Interviewer: What is the target?

Designer: An anti-sigma factor antagonist from Peptococcus, possibly just one domain of the protein. The binder is a nanobody.

Interviewer: Here are the sequences, each numbered sequentially along its chain.

Target: MASYCVKNYDGYVEVILEGDITLEQSFDFKEDIKKRIQELHIYNVMVDLEKVSFIDSSGLGMLISFYKEINEKQGQIVFFNVQEYVRKLLKLVNLDKIFSVLPDRPAALSALKETE

Starting nanobody: QVQLQESGGGLVQPGGSLRLSCAASGRTLSNYNSSWFRQAPGKEREFVAVAIVIVDAIFYADSVQGRFTVSRDDAKNTVYLQMNSLKPEDTAVYYCAINDARRLSEDSVYWGQGTQVTVSA

Predicted structure:
């Protein structure tokens, strides 16, 4: 069962994803998460993928949509705790050359705080 | 089964332009992500650009951003790389690659054989 959580911190937002992110989940998650970030007006975003073991092209499209929106608002988005399967998918489509992928939460926080 | 044929390479002066083509056969490109790589003599293969079909997004390496443009012609089943403001550093063999956007797997990645681009006075 896939789920998401959006946590508001001082100056940044953490998006936590869990489960298999496929077509059925990606549309609803994308719309809900985008709306929440827009309501908070915080465009320093980190995405925790620790509990995401599978993602398909639709899920990948969701991550790309977050990346594009945050960059259009001149913010920063980082991804962290990426499991091996998802990391290989990012590399296969060359998004490892584009996305900021960090090994853990402290590294992700450091990357976001450097842009403040 | 799937064949990619690059063309459009050649010799060009610095500041010049070339358009590379990557024609696909055996599969339609509509459900495939496409990418361009290049390799100069004695160097590792380098990412140039990628087009992700699910969200119609195109990303470029920093070294070519603003000078190169990817496009696609579905009727001709062809991907293009328009290269402007060429520099000697762009000299390389250019490869196109595609991967099945519906089945993200290493065994669904196909490569062309490459086309030479030489930028020299």

Where is the site?

Designer: It is a largely helical surface, spanning roughly target residues D56 to K68 and L89 to I98. The nanobody meets it with CDR2, CDR3 and part of its framework. All structures and outcomes here are computed, not measured.

Interviewer: The first mutant is I54H, in the binder's CDR2. What does it do?

Designer: I54 only grazes target S57 and G61. The mutant comes out behind the starting design in the prediction. Histidine finds no lasting contact, so a more polar ring may suit this edge less well.

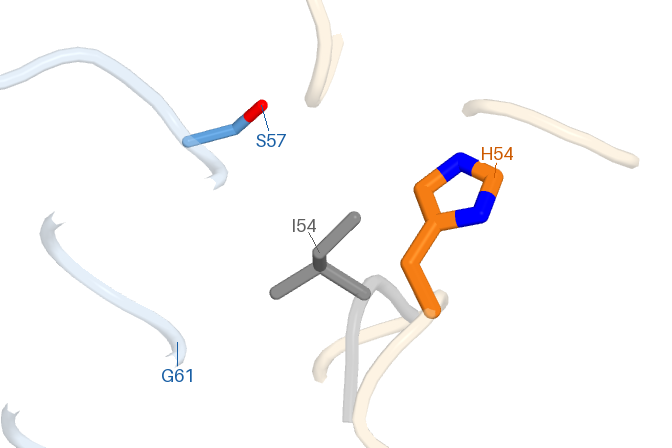
Binder edit I54H near target S57 and G61, with the old side chain gray, the new one orange and target residues blue. Dashes in these pictures mark polar contacts in a single prediction; some don't hold up in repeat predictions, and the text doesn't count them.

Interviewer: And S105G, in CDR3?

Designer: S105 brushes target L92. The prediction puts this mutant far behind. Glycine skims Y85 and L92, and binder I54 and F59 gain contacts, but binder I52 leaves target I64 and A101 loses its backbone hydrogen bond to target S57. Glycine may make the loop too flexible.

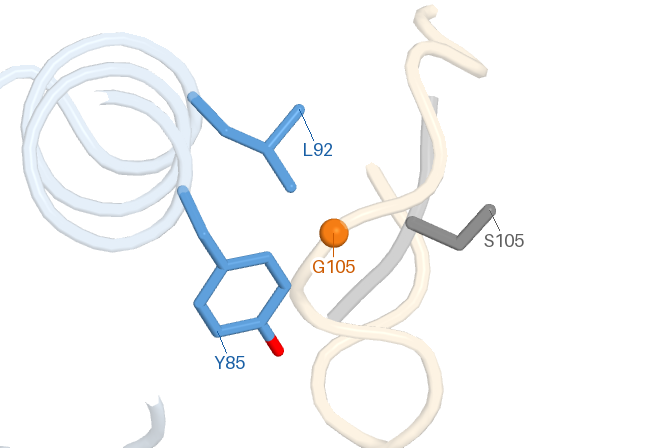
Binder edit S105G, with target Y85 and L92.

Interviewer: What about Y32F, in CDR1?

Designer: Y32 makes no consistent contact with the target. The mutant comes out ahead in the prediction and becomes the running best. Phenylalanine makes none either, though binder I54 now rests against target S57. Removing the hydroxyl might shift neighboring loops, but any effect looks indirect.

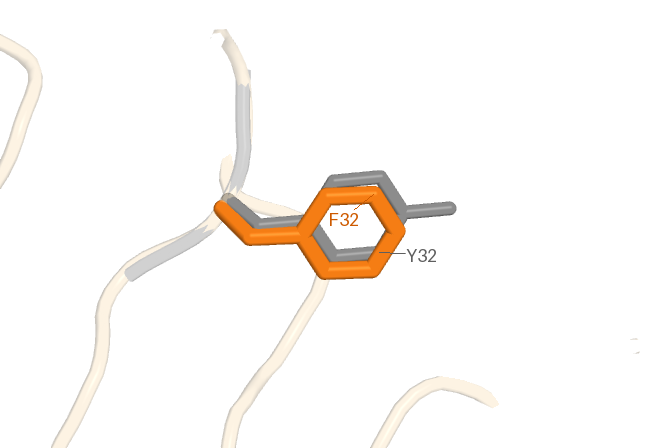
Binder edit Y32F, with no target residue close enough to draw.

Interviewer: With Y32F carried forward, how does S105G fare?

Designer: The serine still just touches target L92. Again the mutant lands far behind in the prediction. Glycine brushes Y85 and L92, and binder I52 picks up target L95. These contacts don't explain the drop, but seeing it in both backgrounds suggests that serine helps shape CDR3.

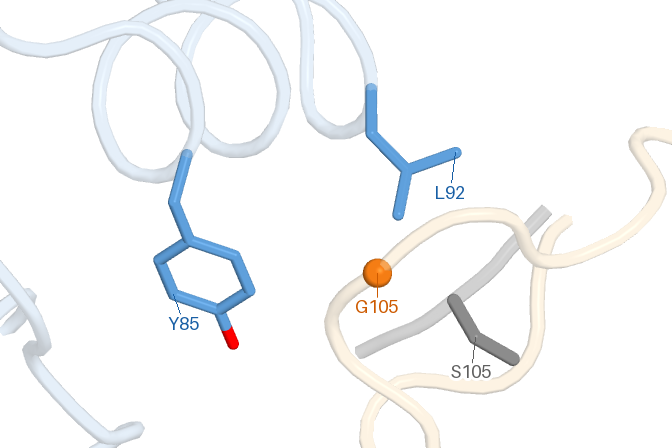
Binder edit S105G, with target Y85 and L92.

Interviewer: What happens with A101G, also in CDR3?

Designer: A101 hydrogen-bonds through its backbone to target S57. This one comes out behind the running best in the prediction. The bond disappears, although binder I52 gains target L95. Glycine has the same backbone groups, so its extra freedom probably lets them drift.

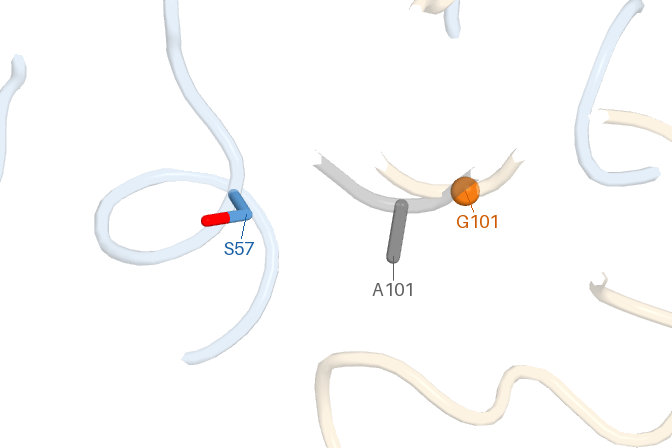
Binder edit A101G, with target S57.

Interviewer: And next door, R102M?

Designer: R102 has only a glancing contact with target S57. The prediction has the mutant about level, so arginine stays. Methionine doesn't engage the target, and the positive charge seems to contribute little here.

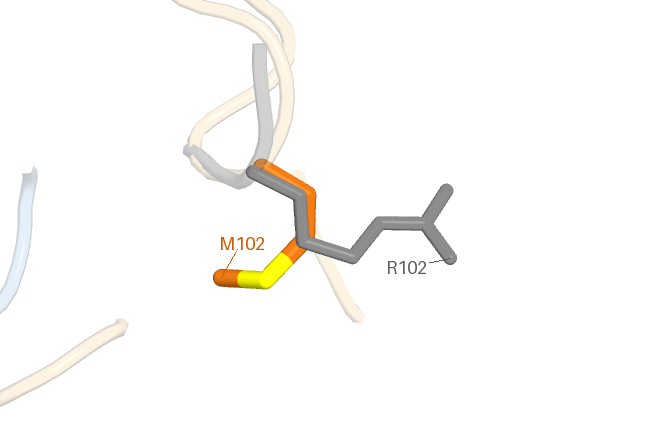
Binder edit R102M, with no target residue close enough to draw.

Interviewer: Back in CDR2, what does F59L do?

Designer: F59 lies against target I64, Y67, K68, L95 and I98. The mutant falls far behind in the prediction. Leucine keeps I64, K68 and I98 but misses Y67 and L95. Binder I52 gains L95, while V55 loses target I64, and N99 and V109 lose target L92. Hydrophobicity alone seems insufficient without the ring's breadth.

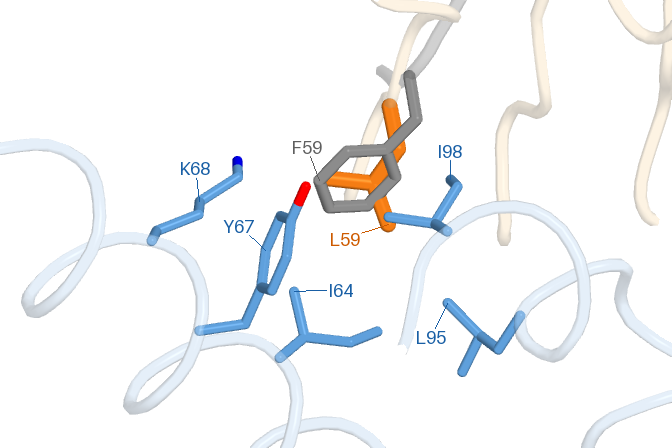
Binder edit F59L, with target I64, Y67, K68, L95 and I98.

Interviewer: How about I52Y, in the same loop?

Designer: I52 sits against target I64. In the prediction the mutant comes out ahead, and it becomes the running best. Tyrosine keeps I64, reaches V93 and L95, and hydrogen-bonds to the V93 backbone. Its ring plausibly covers hydrophobic surface while its hydroxyl satisfies a polar group.

Interviewer: Does the rest of the interface move?

Designer: Somewhat. Binder V50 gains target I98, N99 gains V93, and the binder's D56 forms a backbone hydrogen bond to target K68. Binder F47 and V50 give up target N94, and F59 gives up L95.

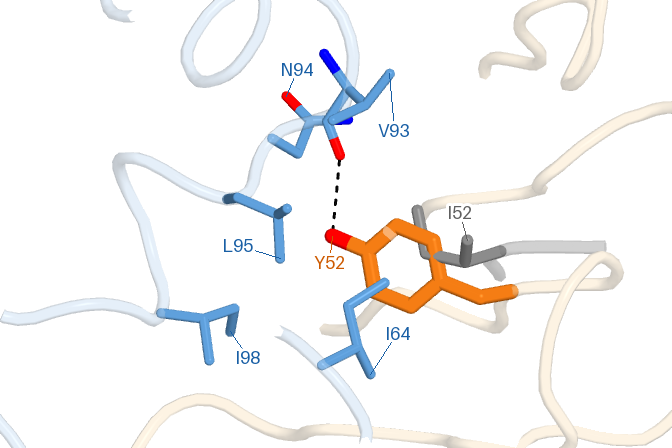
Binder edit I52Y, with target I64, V93, N94, L95 and I98.

Interviewer: On top of Y32F and I52Y, what does S35D do in CDR1?

Designer: S35 hydrogen-bonds to target N94. The predicted result is essentially a tie, so serine remains. Aspartate keeps that bond. Binder A101 bonds to target S57 again, while N99 loses V93 and L104 loses L89. Either short polar side chain seems able to serve N94.

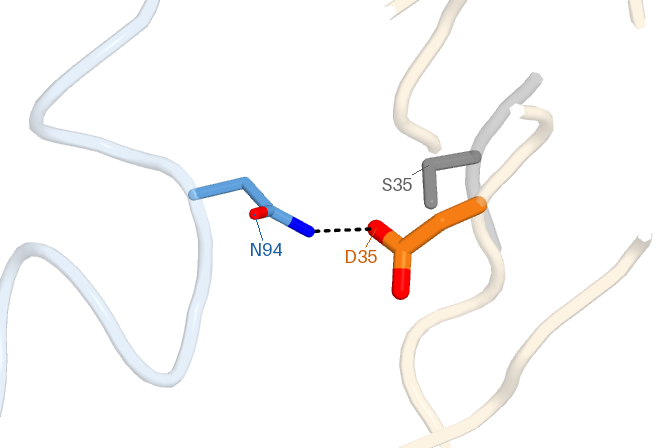
Binder edit S35D, with target N94.

Interviewer: And Y52Q?

Designer: Y52 touches target I64, V93 and L95 and bonds to the V93 backbone. The mutant comes out far behind in the prediction. Glutamine preserves the bond and the I64 contact but no longer lies against V93 or L95, and neighboring contacts reshuffle. The hydrogen bond apparently cannot compensate for the lost hydrophobic cover.

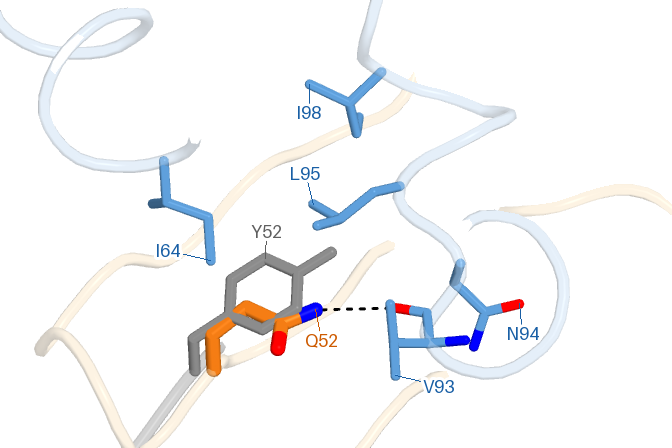
Binder edit Y52Q, with target I64, V93, N94, L95 and I98.

Interviewer: What about V55H, in CDR2?

Designer: V55 nestles against target G61 and I64. The prediction leaves this mutant far behind. Histidine touches G61 and S65, bonds to the G61 backbone, and uses its own backbone to bond to K68. But it leaves I64, and binder D56 loses its bond to K68. A compact hydrophobic fit may matter more than new hydrogen bonds.

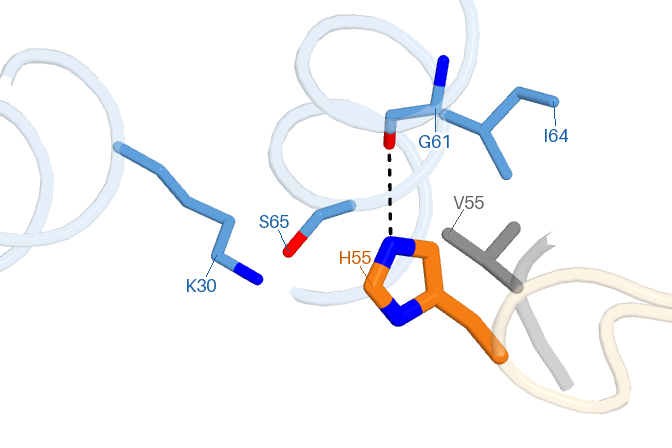
Binder edit V55H, with target K30, G61, I64 and S65.

Interviewer: What does Y52G do?

Designer: It removes the side chain that spans target I64, V93 and L95. The mutant is far behind in the prediction, and its placement on the target is uncertain. I can't assign new contacts, but glycine would presumably leave a gap.

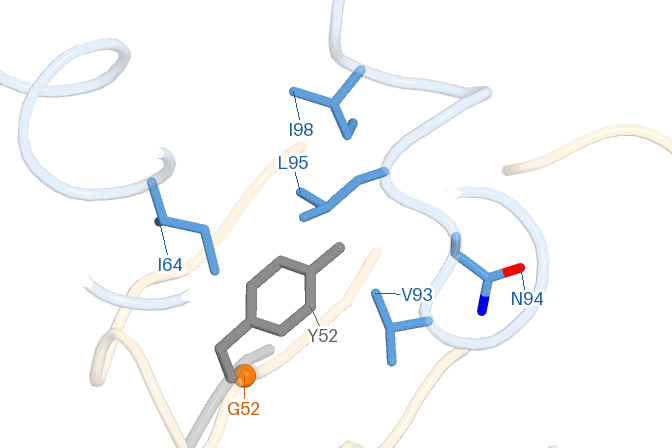
Binder edit Y52G laid onto the earlier design's pose, with target I64, V93, N94, L95 and I98.

Interviewer: And V109I, in CDR3?

Designer: V109 leans on target L92. The two designs come out roughly even in the prediction, and valine stays. Isoleucine also meets L92, while binder N99 loses target V93 and E106 loses L92. The extra carbon seems tolerated without adding anything.

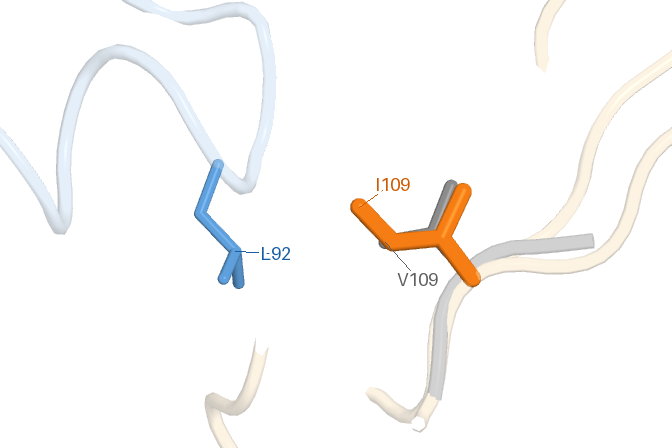
Binder edit V109I, with target L92.

Interviewer: How does Y52R fare?

Designer: Arginine replaces the tyrosine lying across target I64, V93 and L95. This mutant comes out far behind in the prediction, with no reliable binding arrangement. A flexible, charged side chain is probably a poor match for that hydrophobic patch.

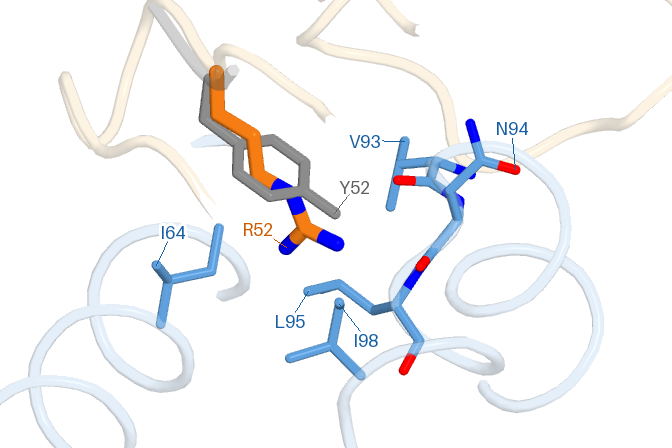
Binder edit Y52R laid onto the earlier design's pose, with target I64, V93, N94, L95 and I98.

Interviewer: What about N99W, in CDR3?

Designer: N99 rests against target V93. The prediction places the mutant far behind. Tryptophan touches V93 too, but binder Y52 stops lying against it. The bulky ring may crowd the tyrosine out of position.

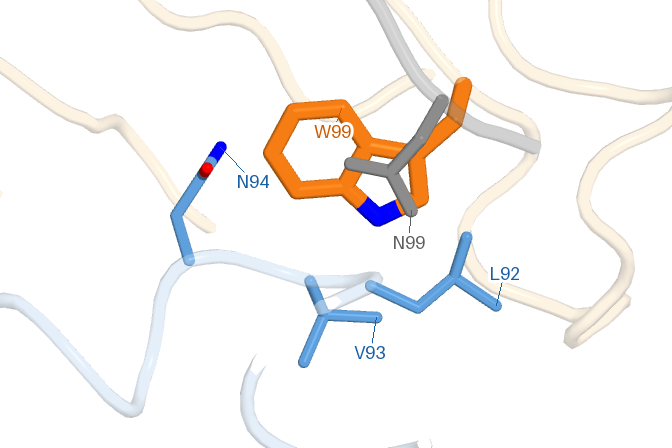
Binder edit N99W, with target L92, V93 and N94.

Interviewer: And S35Q?

Designer: The serine is the one bonded to target N94. Glutamine comes out behind in the prediction. It keeps the bond, while binder N99 loses target V93. Aspartate loses that contact too and stays level, so glutamine's extra length is a likelier cause.

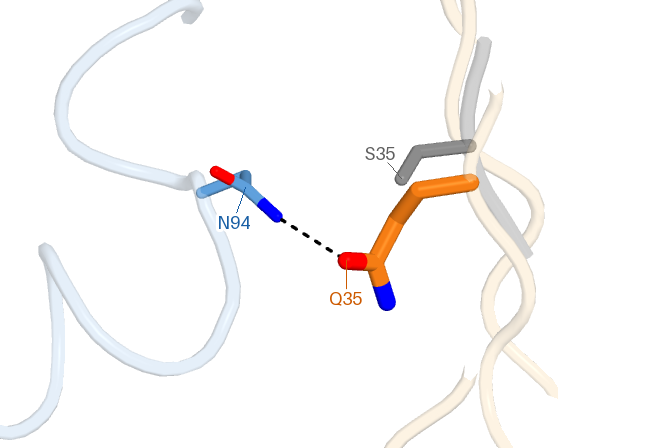
Binder edit S35Q, with target N94.

Interviewer: What happens with Y52W?

Designer: Tyrosine covers target I64, V93 and L95 and bonds to the V93 backbone. In the prediction, tryptophan ends up far behind. It touches L60, I64 and V93, but L95 and the hydrogen bond are lost. Binder A101 regains its bond to target S57, and N99 loses V93. Tyrosine's particular shape and hydroxyl seem to matter beyond being aromatic.

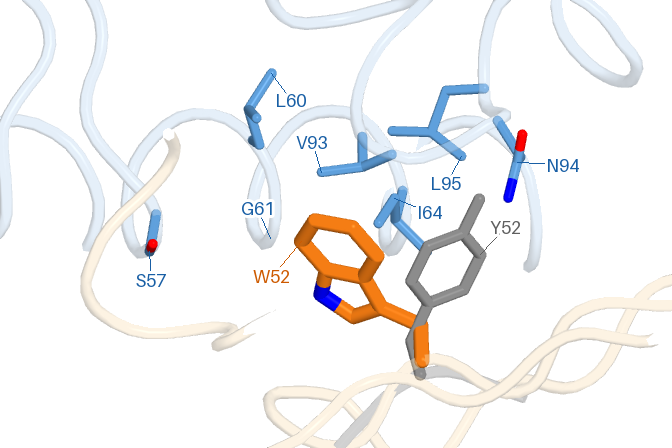
Binder edit Y52W, with target S57, L60, G61, I64, V93, N94 and L95.

Interviewer: How about A101S?

Designer: In the running best, A101 only brushes target S57. The mutant comes out about level in the prediction, so alanine is kept. Serine makes a backbone hydrogen bond to S57, with no clear benefit. Given the glycine result, a small side chain may be enough to steady the loop.

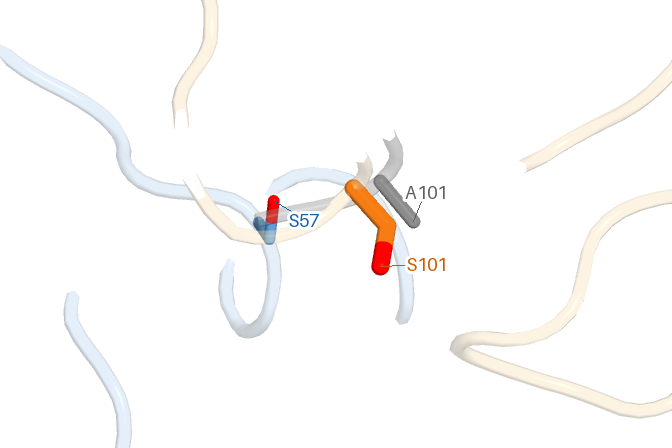
Binder edit A101S, with target S57.

Interviewer: And F59Q?

Designer: F59 now sits against target I64, Y67 and I98. The mutant comes out far behind in the prediction, and no dependable pose emerges. Like leucine, glutamine lacks the broad ring, and its polar amide probably suits this surface poorly.

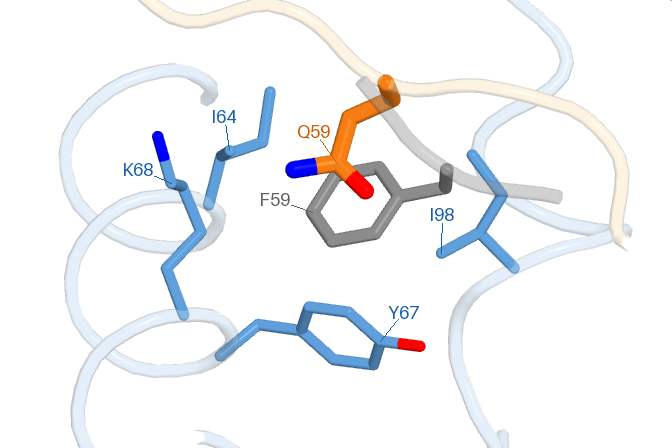
Binder edit F59Q, with target I64, Y67, K68 and I98.

Interviewer: Which design is best overall?

Designer: The one carrying Y32F and I52Y. It comes out far ahead of the start in the prediction, with a confidently modelled interface.

Final nanobody: QVQLQESGGGLVQPGGSLRLSCAASGRTLSNFNSSWFRQAPGKEREFVAVAYVIVDAIFYADSVQGRFTVSRDDAKNTVYLQMNSLKPEDTAVYYCAINDARRLSEDSVYWGQGTQVTVSA

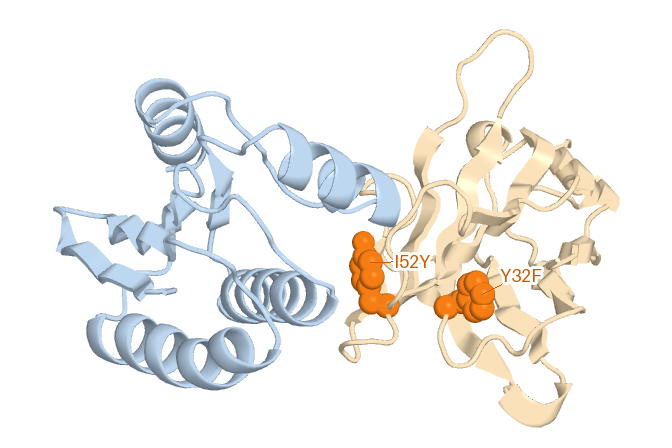
The whole final complex, with the target pale blue, the binder pale orange and side chains that differ from the start as orange spheres.

Interviewer: So what does this target want from a binder?

Designer: The predictions favor well-fitted hydrophobic cover, chiefly from CDR2. Binder position 52 does best with tyrosine, spanning target I64, V93 and L95 and bonding to the V93 backbone. Position 59 favors phenylalanine against I64, Y67 and I98, and position 55 a compact valine against G61 and I64.

Around those, they favor a short polar residue at binder position 35 for target N94, valine or isoleucine at 109 for L92, alanine or serine at 101, and phenylalanine over tyrosine at 32, away from the target. Framework F37 and F47 and CDR3's L104 also make contacts, but no mutant tests them.

The predictions argue against glycine at binder positions 101 and 105, histidine at 54 and 55, glutamine at 35, tryptophan at 99, and giving up Y52 or F59. An added hydrogen bond is not expected to improve binding if it costs the hydrophobic fit.